Side-chain replacements in a minibinder against a DUF309 protein

The target was a DUF309 domain-containing protein from Planctomycetota, possibly just one domain of it. Its site was mostly helical, with some adjoining loops, and mixed charged, polar and hydrophobic side chains.

Target sequence: MCVADNPESGVVMGDPHALEGHSNEQLWQESLESFNTGDYFMTHEYLEELWRRHDGELSKFYQGLLQAAVSLYHYGNGNFHGAKLLARQSTAMLSKLPAGFHGIDLDRFRQEYARLMAPVLEPAPNLKPLAPDEAPRLHPA

Starting 91-residue minibinder: DRRERAYRIRSRLEDIAASPDAESEESRAELREIARRIRRLERRYAKESKEVAEATRELGEYVEKLANGEEDADDLFEHPDYVEFVKIALR

Backbone model:
Amino acid sequence: MCVADNPESGVVMGDPHALEGHSNEQLWQESLESFNTGDYFMTHEYLEELWRRHDGELSKFYQGLLQAAVSLYHYGNGNFHGAKLLARQSTAMLSKLPAGFHGIDLDRFRQEYARLMAPVLEPAPNLKPLAPDEAPRLHPA
Amino acid sequence: DRRERAYRIRSRLEDIAASPDAESEESRAELREIARRIRRLERRYAKESKEVAEATRELGEYVEKLANGEEDADDLFEHPDYVEFVKIALR
Repeated sequence: MCVADNPESGVVMGDPHALEGHSNEQLWQESLESFNTGDYFMTHEYLEELWRRHDGELSKFYQGLLQAAVSLYHYGNGNFHGAKLLARQSTAMLSKLPAGFHGIDLDRFRQEYARLMAPVLEPAPNLKPLAPDEAPRLHPA
Repeated sequence: DRRERAYRIRSRLEDIAASPDAESEESRAELREIARRIRRLERRYAKESKEVAEATRELGEYVEKLANGEEDADDLFEHPDYVEFVKIALR
């Protein structure tokens, strides 16, 4: 059986060389797709590589989204402490970027993400892990 | 290779820092083991790149402080020694 139709099987987890040949545009498109399908581990890998390649506002943007993806990963696994920690850091990193930064409706994302993470930041009793159908999306500006 | 070792160290540090038990004796024992691994990685990098070895040494000193309770693990993800290590060793 070929596992090529499964993104996890097509990319070796944690292989630092897997992304060397990818252009910045390829990494960005892959990160958008993986984020919007809930593959937060691969989102982390794509955005970390972009973050390593860039400085300034674009580095903050990639790092903030990277941290948001990791927070959602932890939230989905029931690690609410890790989700809370990364959500605060992501929010701070993204807070001063323009609403339509890098072709993304970032204002919409910040609002949706803040609403989603509110029960993690001020924990409600019996908080449940994030369900896949509740996950936020990154939308074009 | 050195990138793979650096990635594994980064991943273990992130898991501990995000854990609700980051300050436990079990986590501190694991941090001490990670610090030993960082020192071995530093020696490997010293043969290849002074810049990467220096960043690795600085990370090791920070991880030793975490293991001793001298630093707050919640600060890991924004700590300059951690950020520099990730940017340089995973390049």

The binder approached mainly through helices 1, 4 and 5. Each candidate was built on the best design so far, called the parent sequence, and all replacements were in the binder. The structures and binding effects were all computed, and it would take experiments to confirm them.

Candidate 1. Relative to the parent sequence, E4I probably bound about the same, by prediction. Glu4 in helix 1 only grazed target Pro16, and isoleucine made no lasting contact, although binder Tyr7 now rested against that proline. A hydrophobic side chain seemed to have little to grip here, and it was not kept.

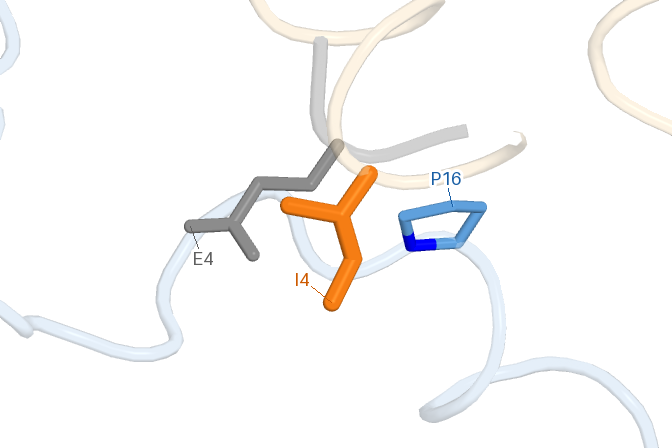
E4I near target Pro16, with the old side chain gray, the new one orange and target residues blue. Dashes in these pictures mark polar contacts in a single prediction; a bond that most other predictions lack is treated as absent in the text.

Candidate 2. One would expect the R10K variant to bind the target far more tightly than the parent sequence. Arg10 in helix 1 had formed a salt bridge with target Glu48; lysine preserved it and also packed against the glutamate. Elsewhere, binder Lys87 gained a salt bridge to target Asp55. The slimmer cation may have let the binder seat better. R10K was carried forward.

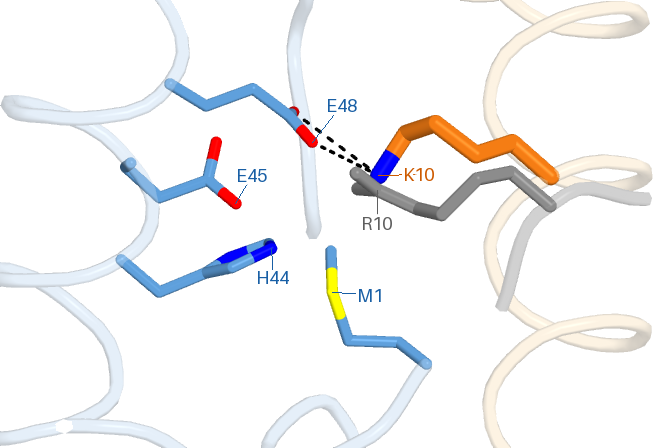
R10K with target His44, Glu45 and Glu48.

Candidate 3. For F77P, the prediction was a binder much looser than the parent sequence. Phe77 in helix 4 had lain against target Leu85 and Leu86, whereas proline reached only target Gln89. Uncovering the leucines plausibly cost hydrophobic burial, and proline may also have distorted the helix. Phe77 stayed.

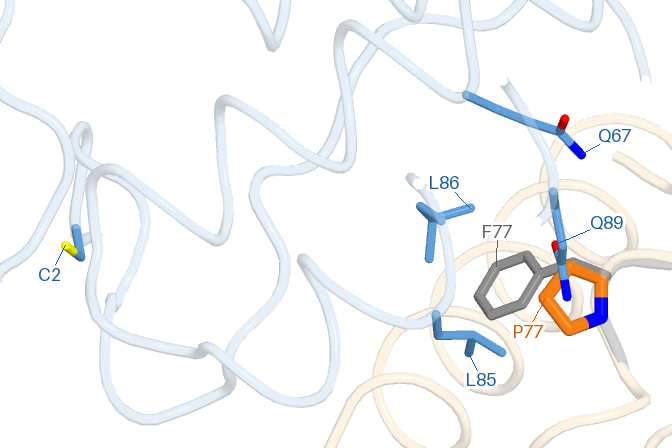
F77P with target Leu85, Leu86 and Gln89.

Candidate 4. Compared with the parent sequence, E14F/P20S was predicted to bind far worse. Glu14 in helix 1 had sat near the like-charged target Glu48, and Pro20, in a loop, had packed against target His81. The variant could not be placed reliably on the target, so neither new contacts nor individual blame could be assigned. It was dropped.

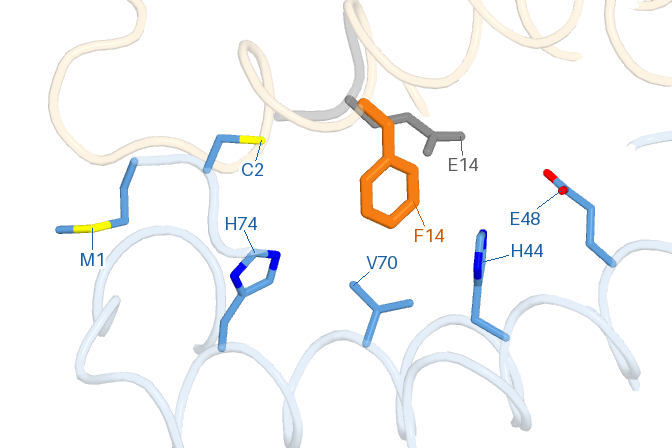
E14F with target His44, Glu48 and His74.

Candidate 5. One would expect S11I/P20Q to bind about as tightly as the parent sequence. Ser11 in helix 1 had brushed target Cys2, while isoleucine packed against target Met13. Gln20 maintained the contact with target His81, suggesting that proline was not essential. At target Arg52, binder Val86 gained a backbone hydrogen bond and binder Leu90 lost its packing. Neither replacement was kept.

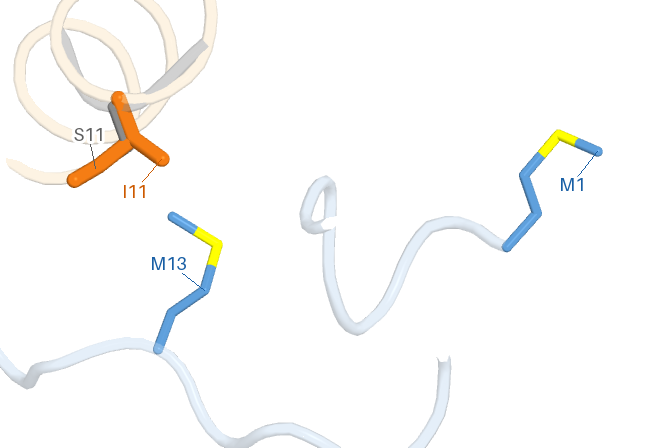
S11I with target Met1 and Met13.

Candidate 6. F77M/K87L came out as likely much looser than the parent sequence, with no dependable modelled pose. Besides replacing the ring that covered target Leu85 and Leu86, it removed a well-connected lysine from helix 5. Lys87 had packed on target Trp51, paired with Asp55, and hydrogen-bonded to Ser59 and the backbone of Trp51 and His54. Leucine cannot supply those polar interactions, but either replacement could have been responsible, and both were discarded.

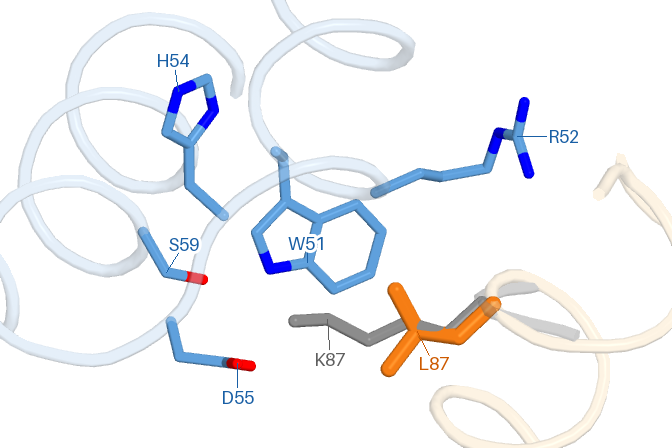
K87L, overlaid on the earlier design's pose, with target Trp51, His54, Asp55 and Ser59.

Candidate 7. Relative to the parent sequence, A18E was predicted to bind much the same. Like Ala18 in helix 1, glutamate kept a backbone hydrogen bond to target Asn79, and it added packing and a hydrogen bond with target His74. Binder Asp74, however, lost its hydrogen bond to target His81, perhaps cancelling the gain. Alanine was retained.

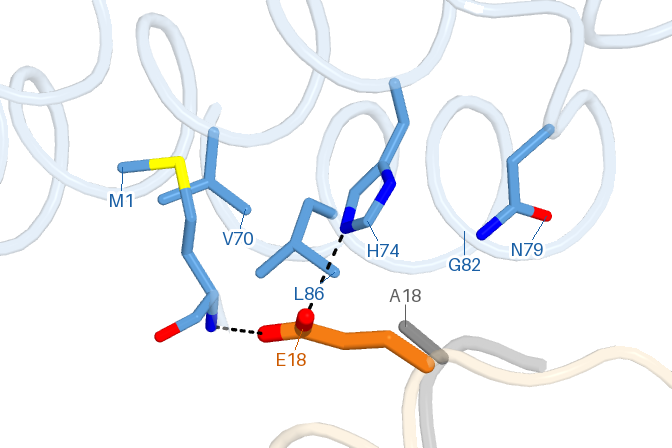
A18E with target His74, Asn79 and Gly82.

Candidate 8. One would expect E4S/K47G to bind more tightly than the parent sequence. Serine grazed target Pro16 just as Glu4 had, and position 47 in helix 2 had no stable target contact before or after. Binder Arg3 gained a hydrogen bond to the backbone of target Pro16, hinting at an indirect benefit that could not be credited to either replacement alone. Both were carried forward.

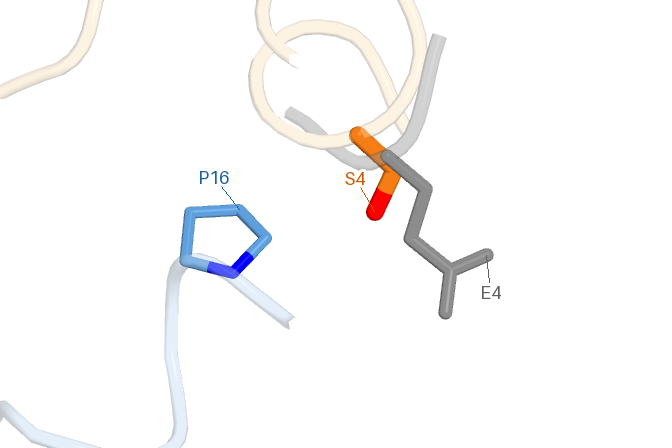
E4S beside target Pro16.

Candidate 9. The computed outcome for K50P was a binder on par with the parent sequence. Neither lysine nor proline engaged the target from this position in helix 3, which probably explained the tolerance. Binder Tyr7 picked up packing against target Glu45 without apparent benefit, and Lys50 stayed.

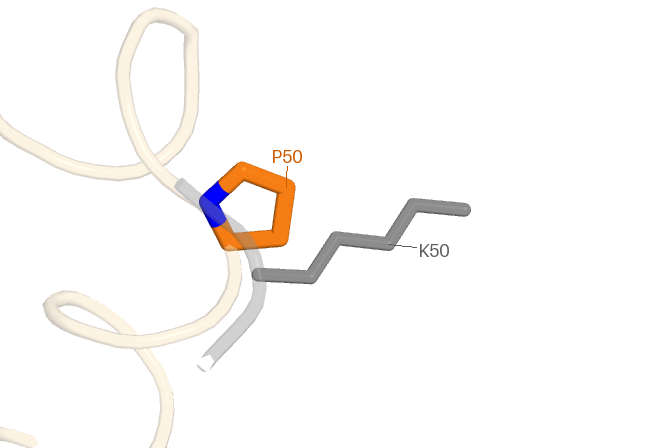
K50P, with no target residue near enough to be drawn.

Candidate 10. Against the parent sequence, E14I was predicted to bind far worse. Taking binder Glu14 away from target Glu48 should have relieved charge repulsion, yet no reliable pose emerged. The contacts did not explain this. Possibly the glutamate suited polar surroundings or helped position binder Lys10, one helical turn away. It was left in place.

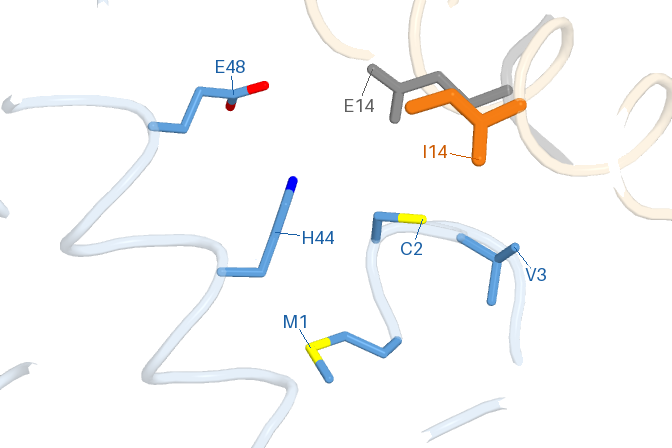
E14I with target Met1, His44 and Glu48.

Candidate 11. One would expect the E78N variant to hold the target about as tightly as the parent sequence did. Glu78 in helix 4 had only skimmed target Gln89, whereas the asparagine amide hydrogen-bonded to target Gln67 and Gln89. Binder Asp74 again lost its bond to target His81, so this may have been another even trade. It was not adopted.

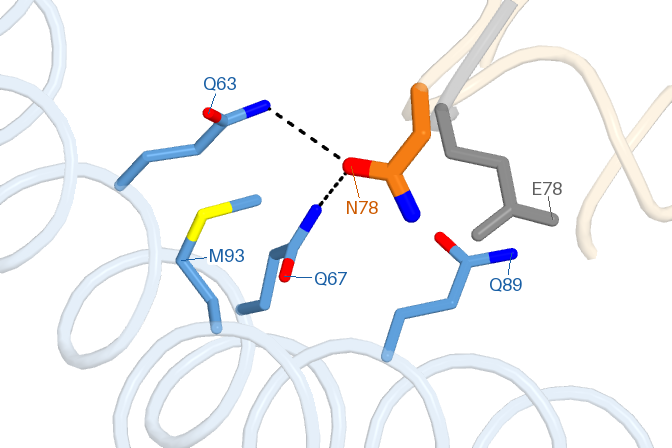
E78N with target Gln67 and Gln89.

Candidate 12. For A17S, the modelled result was a binder far looser than the parent sequence. Both side chains, in helix 1, made only glancing contact with target His81 and Leu85. Binder Glu78 gained packing on target Gln89, but binder Val86 lost target Glu48 and binder Lys87 lost its bond to target Ser59. A hydroxyl beside the leucine may have unsettled the fit, though the local contacts hardly accounted for so large an effect. Ala17 stayed.

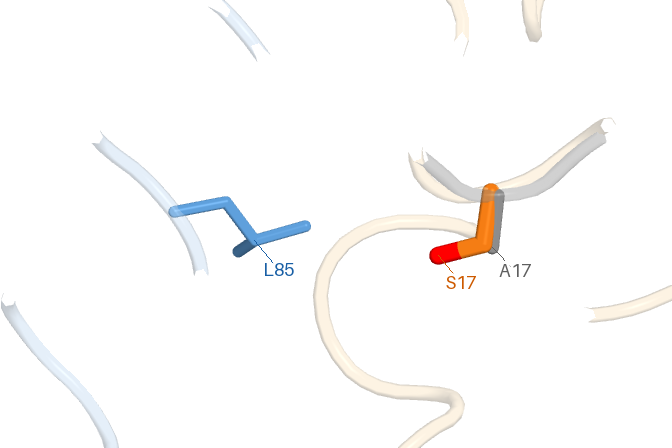
A17S beside target Leu85.

Candidate 13. Relative to the parent sequence, V86D/K87L was expected to bind far worse, and it had no trustworthy pose. Val86 in helix 5 had packed against target Glu48, Trp51 and Arg52. Aspartate would put a negative charge by that glutamate and indole ring, while leucine would remove the polar network of binder Lys87. Both were plausible causes, but neither was tested alone. The pair was rejected.

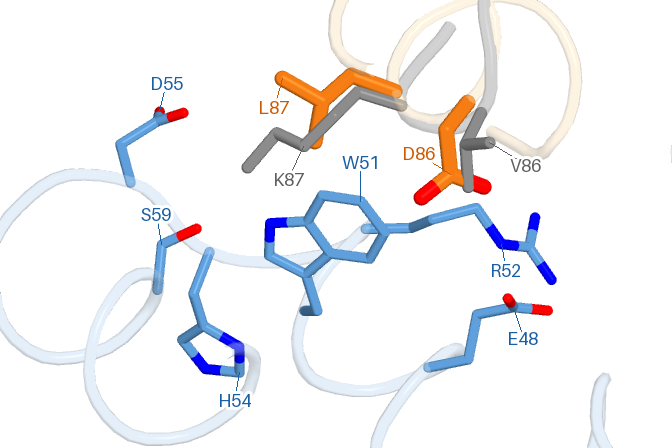
V86D/K87L, overlaid on the earlier design's pose, with target Glu48, Trp51, Arg52 and Asp55.

Candidate 14. One would expect E14D/F77I to bind far more weakly than the parent sequence. It shortened the acid near target Glu48 and exchanged the ring on target Leu85 and Leu86 for a smaller, branched group. No convincing pose remained. Other single replacements at both positions had already fared badly, so either could have mattered, and neither was kept.

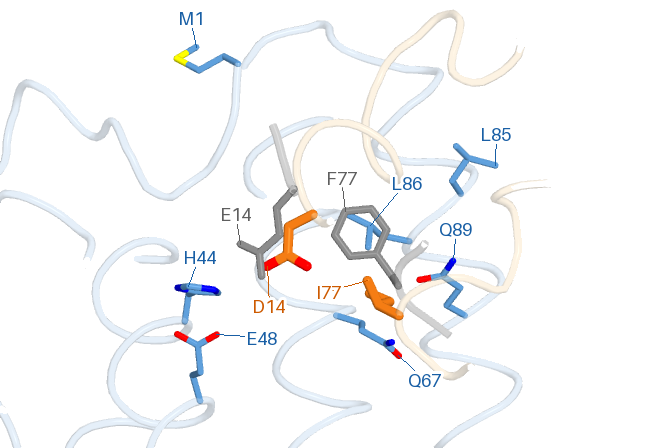
E14D/F77I with target Glu48, Leu85 and Leu86.

Candidate 15. Y7Q gave a binder predicted to be looser than the parent sequence. Tyr7 in helix 1 had packed against target Gly14 and Pro16 and hydrogen-bonded to target Glu45. Glutamine merely brushed target Gly14 and Glu48, and binder Val86 lost its packing on the latter. A flat ring tipped with a hydroxyl apparently served this surface better than a flexible amide, so Tyr7 stayed.

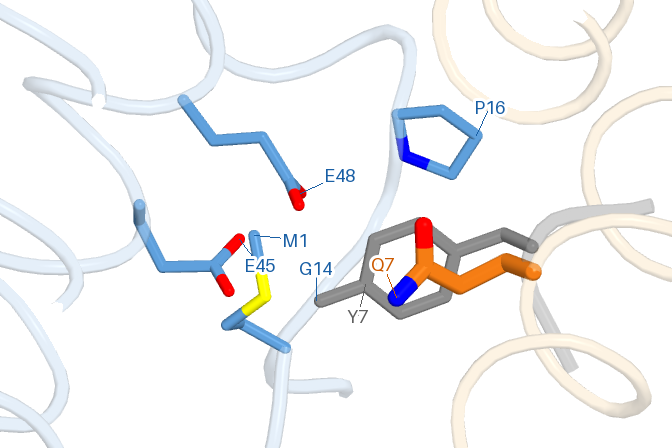
Y7Q with target Gly14, Pro16, Glu45 and Glu48.

Candidate 16. Relative to the parent sequence, L90G probably bound better, by prediction. Leu90 in helix 5 had packed against target Arg52 and made a backbone hydrogen bond to it, while glycine scarcely reached it. Binder Tyr7 gained packing on target Glu45, but binder Asp74 and Lys87 lost backbone-involving hydrogen bonds with target Gln89 and Trp51, respectively. These contacts offered no clear reason for the improvement. L90G was kept.

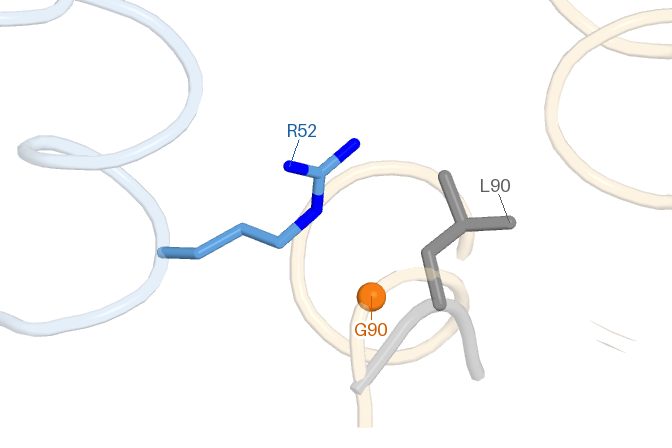
L90G beside target Arg52.

The best design combined E4S/R10K/K47G/L90G and was predicted to bind far better than the start, with a confidently modelled interface.

Final sequence: DRRSRAYRIKSRLEDIAASPDAESEESRAELREIARRIRRLERRYAGESKEVAEATRELGEYVEKLANGEEDADDLFEHPDYVEFVKIAGR

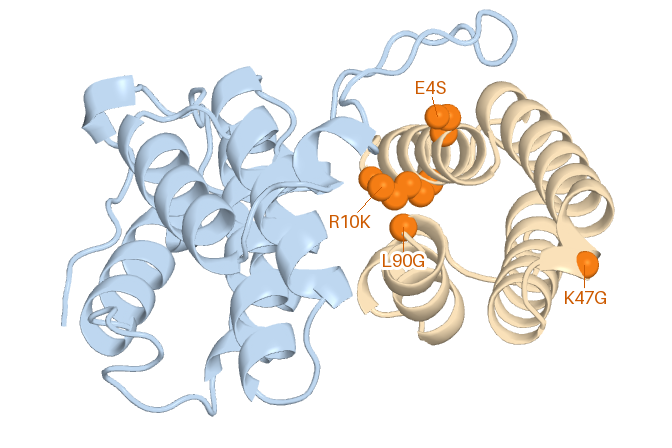
The final complex, with the target pale blue, the binder pale orange and side chains that differ from the start as orange spheres.

Overall, the predictions favored an aromatic ring with a hydrogen-bond donor at binder position 7, facing target Pro16 and Glu45, and lysine over arginine at position 10, facing target Glu48. They favored Phe77 over the target's Leu85 and Leu86, and a small nonpolar Ala17 nearby. Around target Trp51, they supported hydrophobic Val86 and a long, charged Lys87 reaching target Asp55, though only from paired replacements. Binder Asp1 and Arg3 at target His17, and binder Val83 at target Trp51, also contributed contacts but were never varied.

The models argued against proline at binder position 77, serine at 17, glutamine at 7 and replacing Glu14 with a hydrophobic residue merely to remove a like charge. Extra hydrogen bonds from positions 18 and 78 brought no net predicted gain, and position 90 did better with glycine than with leucine.